Engineer: The target is a YCII-related domain-containing protein from the Terrabacteria group.

Target sequence: MRYMLTFYAIEDEWMALPQSEREAGVADIGKWFAEHAGSGRIVEGHRLARGTKTVRLGRVRKKDLPMVSDGPFIEAKESVGSYAVVDVKDEDEAIAIAKRWPGGGAVEVRPVAD

Starting binder: LKYIMEELELILTKNENINDMEYRLMTVDMLLEESDVSIEELKEVLSKLKQIRKVIEEIRKSGKASEEQLKKMERMLDRVIKNVEKKIKEKESN

Structure prediction before any mutation:
């Protein structure tokens, strides 16, 4: 079964860490990806760069004029820093993998629709 | 530099698990953004990245990886090489 893991972090808290701790944190995140890719669990995954833009499309099927704005659709302290799609046996395995994420913050675990 | 070189050495010396190469290269790219690395160190990193292209070709010849896996490896490697070359150029321009 496939699950989308969305990794939320507070960028200000990350950037407040000493540089050596940010480097170690990136290395730990890399080890998490390498481990689960090595076991064949990762379908895809990436760290996301800053610079989110939102395209607002308006109402469903109404051809409203699109609008583009800087920043995420939902304003919050937390933002998506990484994502992964994993192929695992069940939700319990997806949650177990997510519990091992070393980046802090929160992880949303959402089943991919078939 | 320490974490960067550790990742590169794992790619160069560990050929048994080819599924993780893309993500190890992604980690190198992220570490380059977090680290203050000298021009000399960047040139060493670039030299090892170029050696990884030979590793990818050996994997292709071995038949152990699909063409899709090989494309992912090459795409990430090219991105990291470009980023290192850009950083070298920026430091030489100052």
């Amino acid at each position: 079964m496939r699950y989308m893991l969305t990794f939320y972090a507070i960028e200000d808290e990350w950037m407040a860490l000493p540089q050596s701790e940010r480097e170690a944190g990136v290395a730990d995140i890399g080890k998490w990806f390498a481990e689960h890719a090595g076991s064949g669990r990762i379908v895809e995954g990436h760290r996301l760069a800053r610079g989110t833009k939102t395209v607002r499309l308006g109402r469903v099927r109404k051809k409203d004029l699109p609008m583009v704005s800087d920043g995420p659709f939902i304003e919050a302290k937390e933002s998506v820093g990484s994502y992964a799609v994993v192929d695992v046996k069940d939700e319990d395995e997806a949650i177990a993998i997510a519990k091992r994420w070393p980046g802090g913050g929160a992880v949303e675990v959402r089943p991919v629709a078939d | 530099l320490k974490y960067i070189m550790e990742e590169l050495e794992l790619i160069l010396t560990k050929n048994e698990n080819i599924n993780d190469m893309e993500y190890r290269l992604m980690t190198v790219d992220m570490l380059l953004e977090e680290s203050d690395v000298s021009i000399e160190e960047l040139k060493e990193v670039l030299s090892k990245l170029k050696q990884i292209r030979k590793v990818i070709e050996e994997i292709r010849k071995s038949g152990k990886a699909s063409e899709e896996q090989l494309k992912k490896m090459e795409r990430m490697l090219d991105r990291v090489i470009k980023n290192v070359e850009k950083k070298i150029k920026e430091k030489e321009s100052n």

Analyst: All structures and binding outcomes here are computed predictions rather than measurements.

Engineer: What do E22F and Y23F, in the binder's second helix, do?

Analyst: Together they are predicted to be harmful. F23 keeps the tyrosine's contacts with target F33, A37 and I42, while F22 only grazes target H46. Binder N19 gains target A37, but binder D20 loses target A34. These small shifts don't clearly explain the setback, and the start remains the running best.

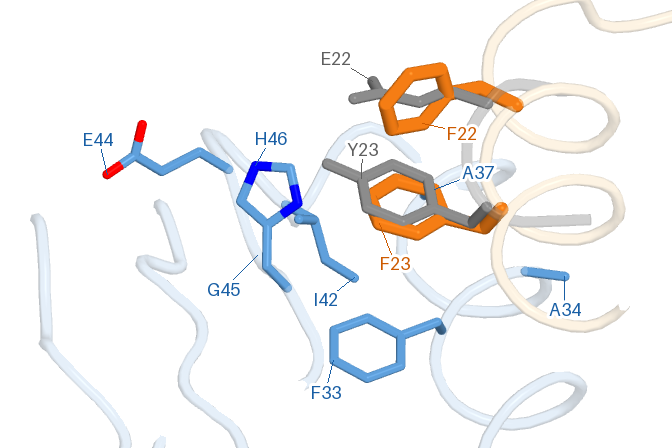
Y23F and E22F near target F33, A37, I42 and H46, with old side chains gray, new ones orange and target residues blue. Only one of the repeated predictions is pictured each time, with dashes for its possible hydrogen bonds; the text follows the consensus of the predictions, so the two can differ.

Engineer: And Y23F with Y3S, in the first helix?

Analyst: That is predicted to be very harmful. The binder no longer has a reliable placement. Its Y3 lay against target E23, A24 and A27, a surface serine may be too small to cover, though neither replacement is tested alone.

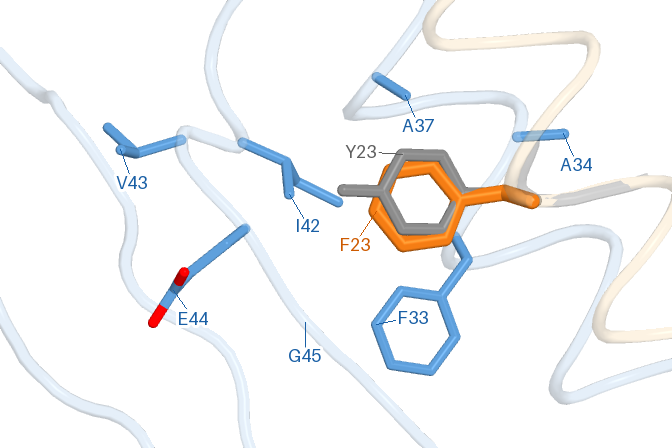
Y23F beside target F33, A37 and I42.

Engineer: How about Y3H, E22Q and E34N?

Analyst: This design is also predicted to be very harmful, and its bound position is uncertain. Binder E34, late in the second helix, formed a salt bridge with target R22. Neutral asparagine cannot supply that charge pairing, which may contribute.

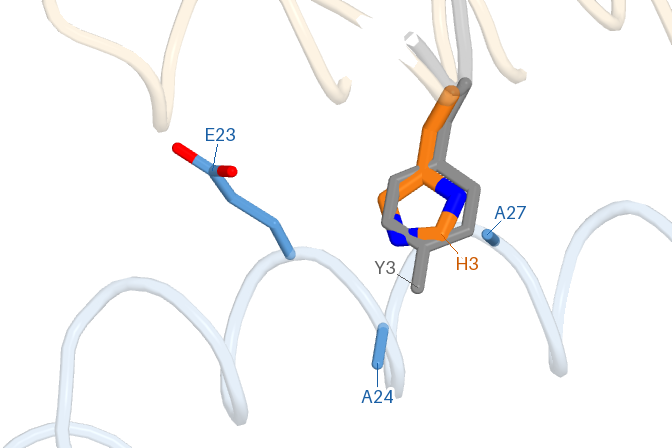
Y3H near target E23, A24 and A27.

Engineer: What about N19S, E22V and E34H, all in the second helix?

Analyst: They are predicted to be harmful. S19 rests on target A37, V22 makes no lasting contact, and binder Y23 gains a hydrogen bond to the backbone of target G45. However, H34 trades the salt bridge for a backbone hydrogen bond with target Q19, so the lost charge may outweigh the gains.

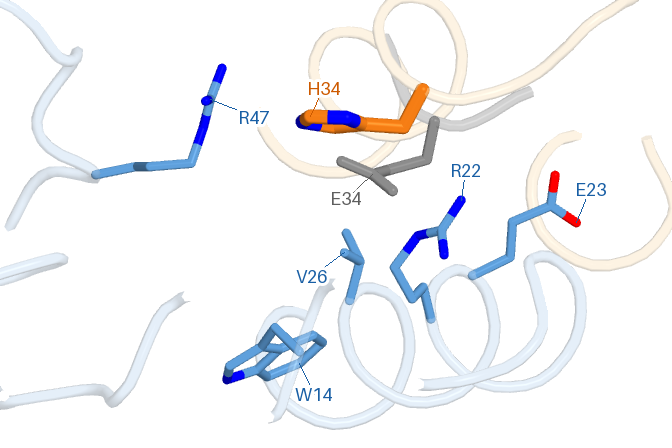
E34H among target W14, R22, V26 and R47.

Engineer: Suppose the binder takes N17T, T27L, L31D and E34R.

Analyst: The predicted effect is very harmful, with no dependable pose. Binder N17, in a loop, hydrogen-bonded to the backbone of target G38, and binder T27 sat against target G30. Charge is a plausible problem: D31 brings an acid where leucine met target E23 and V26, and R34 brings a positive charge toward target R22.

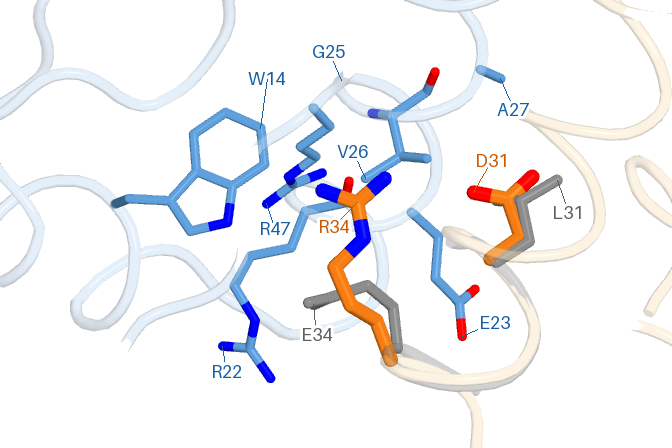
E34R and L31D, overlaid on the earlier design's pose, near target R22, E23 and V26.

Engineer: What happens with I11V in the first helix and D20Q in the second?

Analyst: The pair is predicted to be helpful, and both enter the running best. V11 has no steady target contact, and neither did the isoleucine. Q20, longer than aspartate and uncharged, meets target G38 instead of A34. Binder N19 settles against target A37, and binder Y23 hydrogen-bonds to the backbone of target G45. This end of the helix may sit better, but the credit can't be divided.

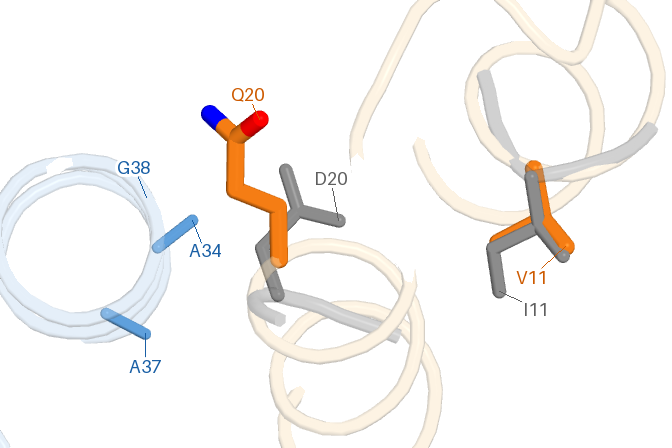
D20Q and I11V, with target A34, A37 and G38.

Engineer: From there, what do Y3L, Q20M and L31Q do?

Analyst: They are predicted to be very harmful. M20 still meets target G38, but L3 merely brushes target E23, and Q31 keeps target V26 while losing E23. Binder R24 also leaves target A34. New contacts from binder M30 to target I29 and binder E34 to target W14 apparently don't compensate. Polar glutamine may suit position 31 less than leucine does.

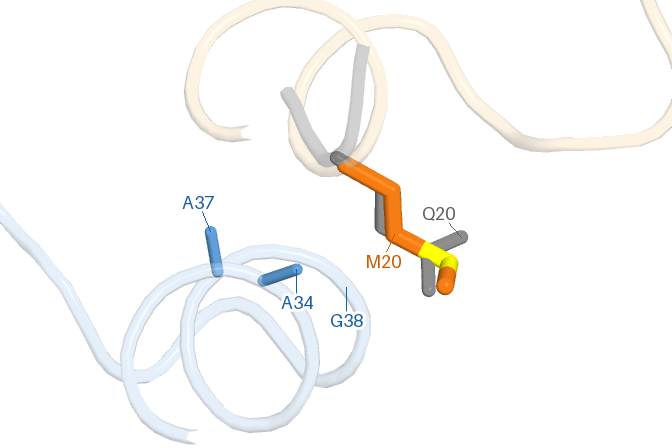
Q20M beside target A34, A37 and G38.

Engineer: And N19Q, R24Y and E34K, along the second helix?

Analyst: That combination is predicted to be very harmful, leaving no trustworthy pose. In the running best, binder E34 pairs with target R22 and R47, so lysine would probably be repelled. Binder N19 and R24 touched target A37 and A34 respectively, and their replacements could matter too.

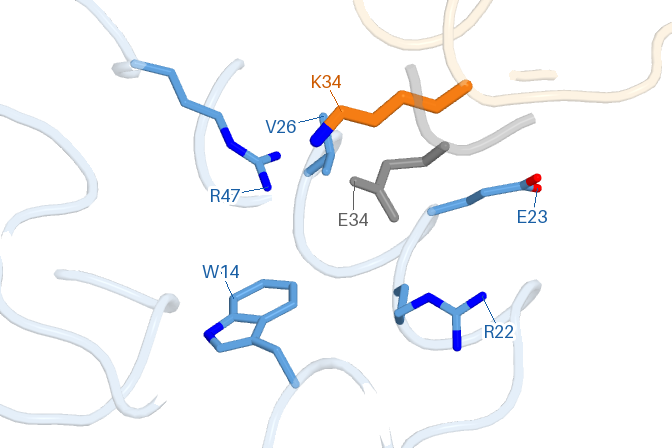
E34K near target R22, V26 and R47.

Engineer: How does Y23F fare with M73K, in the fourth helix?

Analyst: The design is predicted to be harmful. Binder position 73 makes no steady target contact either way. F23 still lies against target F33, A37 and I42, but lacks the hydroxyl that bonded to the backbone of target G45. Binder N19 and R24 lose contacts, and Q20 shifts from target G38 to A34. Every design with F23 has fallen behind, suggesting the hydroxyl matters.

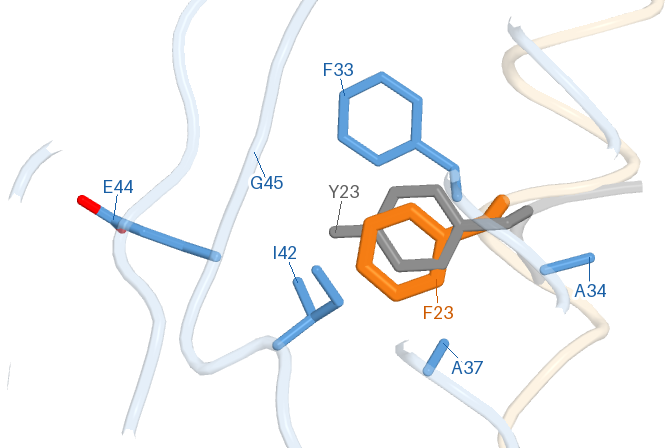
Y23F with target F33, A37, I42 and G45.

Engineer: What about Q20M, Y23L and R24D?

Analyst: These are predicted to be very harmful, and the binder can't be placed reliably. Leucine at binder position 23 has neither the aromatic ring nor the hydroxyl, while D24 shortens the side chain that reached target A34 and reverses its charge. Either could be responsible.

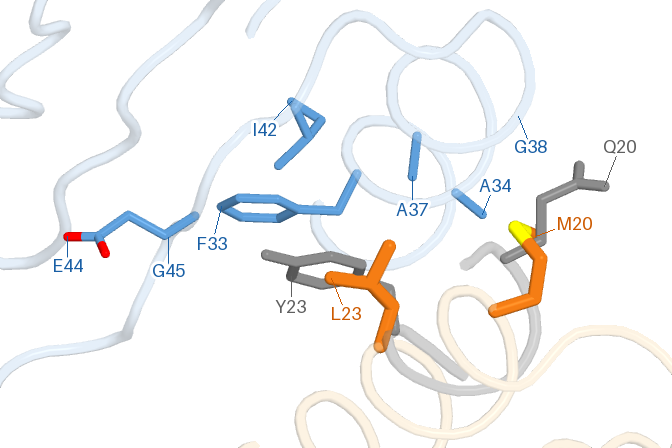
Y23L and Q20M near target F33, G38, I42 and G45.

Engineer: And T27L with E34W?

Analyst: The prediction is again very harmful, without a credible pose. Binder T27 faces target G30, where the helices probably approach too closely for leucine. Tryptophan also gives up the salt bridges to target R22 and R47.

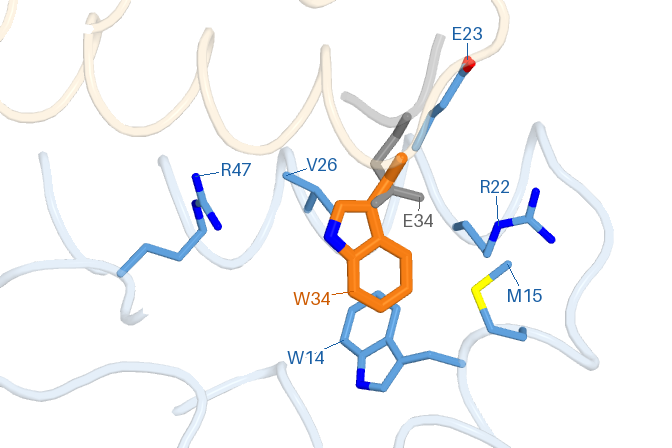
E34W among target W14, R22 and R47.

Engineer: What comes of Y3R, Y23R, M26F and E34D?

Analyst: Together they are predicted to be very harmful. No clear pose emerges, so the cause is uncertain. Binder Y23 and M26 both touched target F33, and a charged arginine and a rigid ring may fit that hydrophobic patch poorly. D34 keeps its charge but has less reach.

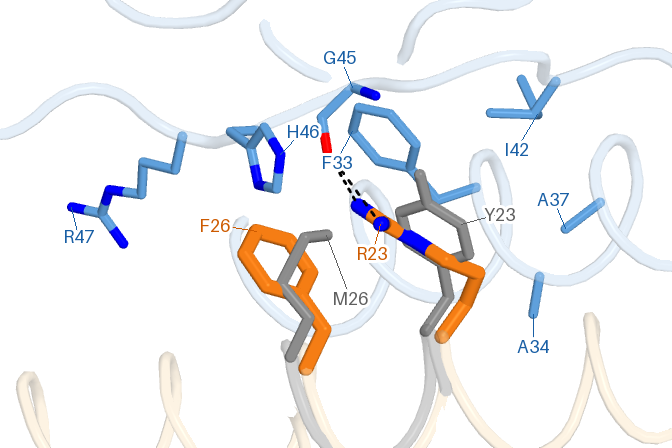
Y23R and M26F beside target F33, I42 and H46.

Engineer: How about E7M in the first helix and N94Q at the binder's C-terminus?

Analyst: They are predicted to be harmless, leaving things about level. Neither position holds a steady target contact before or after, although binder Y23 picks up target A34. The running best stays unchanged.

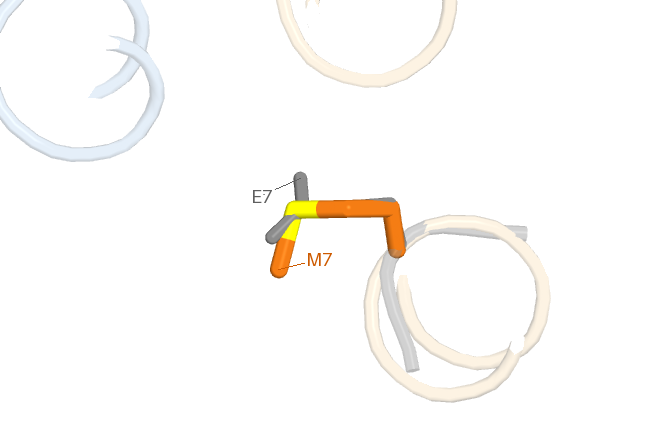
E7M, with no target residue close enough to draw.

Engineer: What about L31F, with S35D in the loop after the second helix?

Analyst: That pair is predicted to be very harmful. F31 adds target A27 to leucine's contacts, but D35 puts a negative charge beside target E23, where serine made a hydrogen bond. Repulsion is a likely cost. Target R47 also switches its salt bridge from binder E34 to binder D29, and binder Y3 and R24 lose some packing.

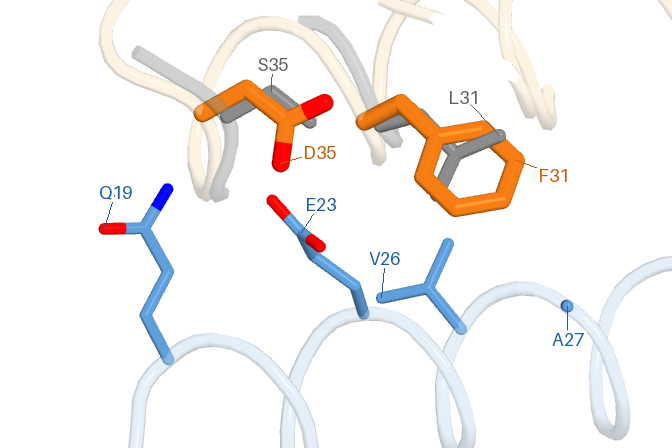
L31F and S35D near target E23, V26 and A27.

Engineer: And L31F with S35H, D36E and K72P?

Analyst: This set is predicted to be very harmful, with no reliable bound arrangement. Histidine may not reproduce serine's bond to target E23, and proline could disrupt the binder's fourth helix. Binder D36 and K72 had only skimmed the target. Since both designs with L31F fare badly, its bulk is also suspect.

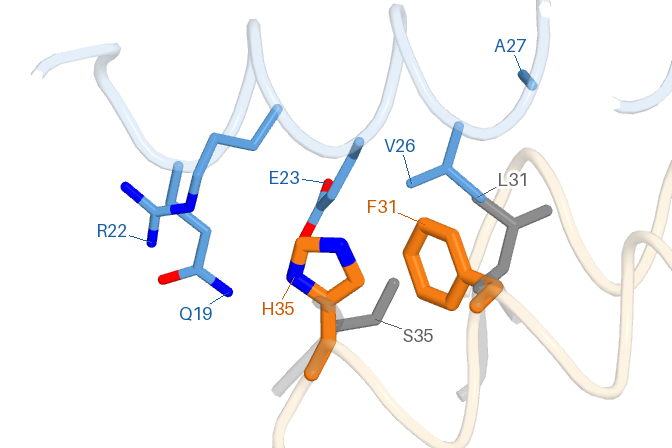
L31F and S35H with target Q19, E23 and V26.

Engineer: What do L1G, E22F, M76Q and V84A do?

Analyst: They are predicted to be helpful, and all join the running best. F22 lightly touches target H46, whereas the glutamate had no steady partner. The binder's N-terminal G1 and fourth-helix Q76 and A84 make no lasting target contact. Binder N19 loses target A37, and binder E34 loses its bridge to target R47, so the contacts don't explain the gain. E22F also appeared in a harmful design and can't take the credit alone.

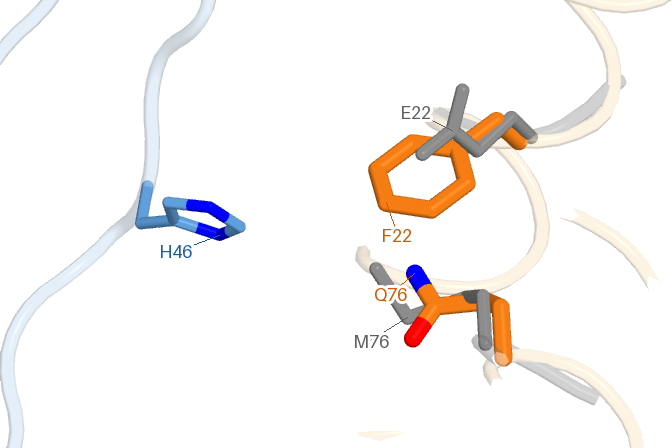
E22F and M76Q, with target H46.

Engineer: On that background, how do Y3V, R24Y and M30W fare?

Analyst: The trio is predicted to be helpful and is carried forward. W30, in the second helix, keeps methionine's contacts with target V26 and R47 and adds I29, so its broad ring may fill that surface better. Y24 holds target A34 as arginine did, while V3 retains only target E23. Binder Q20 and Y23 gain target A34, and binder M26 gains target R47. No replacement is isolated, but binder Y3 is evidently dispensable here, and R24Y can be tolerated.

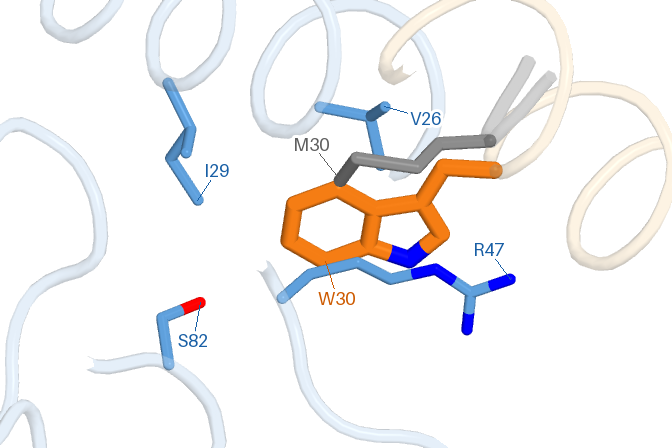
M30W among target V26, I29, R47 and S82.

Engineer: Which design is best overall?

Analyst: That one, which is predicted to bind far better than the start. It carries L1G, Y3V, I11V, D20Q, E22F, R24Y, M30W, M76Q and V84A.

Final binder: GKVIMEELELVLTKNENINQMFYYLMTVDWLLEESDVSIEELKEVLSKLKQIRKVIEEIRKSGKASEEQLKKMERQLDRVIKNAEKKIKEKESN

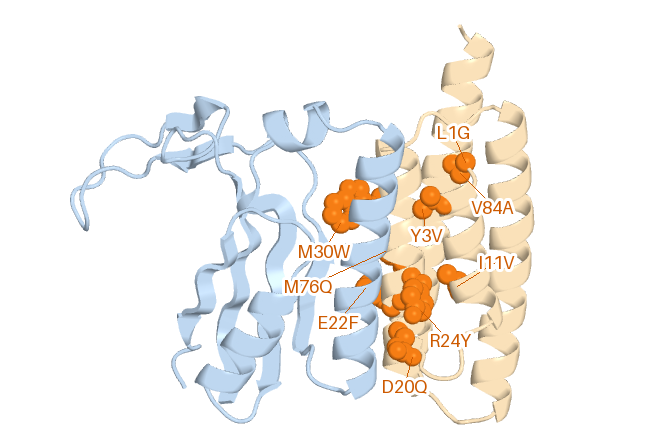
The whole final complex, with the target pale blue, the binder pale orange and side chains that differ from the start as orange spheres.

Engineer: What does this target want from a binder?

Analyst: The predictions favor an interface carried by the binder's second helix. At one end, neutral Q20 meets target A34 and G38, while binder Y23 sets its ring against target F33, A37 and I42 and hydrogen-bonds to the G45 backbone. In the middle, they favor compact T27 opposite target G30, with hydrophobic binder M26, W30 and L31 covering target F33, I29 and V26. Aromatic binder F22 and Y24 flank this stretch, on target H46 and A34. At the other end, acids suit the target's arginines: binder E33 pairs with R47 and R50, and binder E34 with R22 and R50. Small, polar binder S35 hydrogen-bonds to target E23.

The predictions disfavor replacing binder Y23 or E34, enlarging T27 or L31, and putting acids at binder positions 31 or 35, beside target E23. Because the replacements always came in groups, each of these preferences is an inference.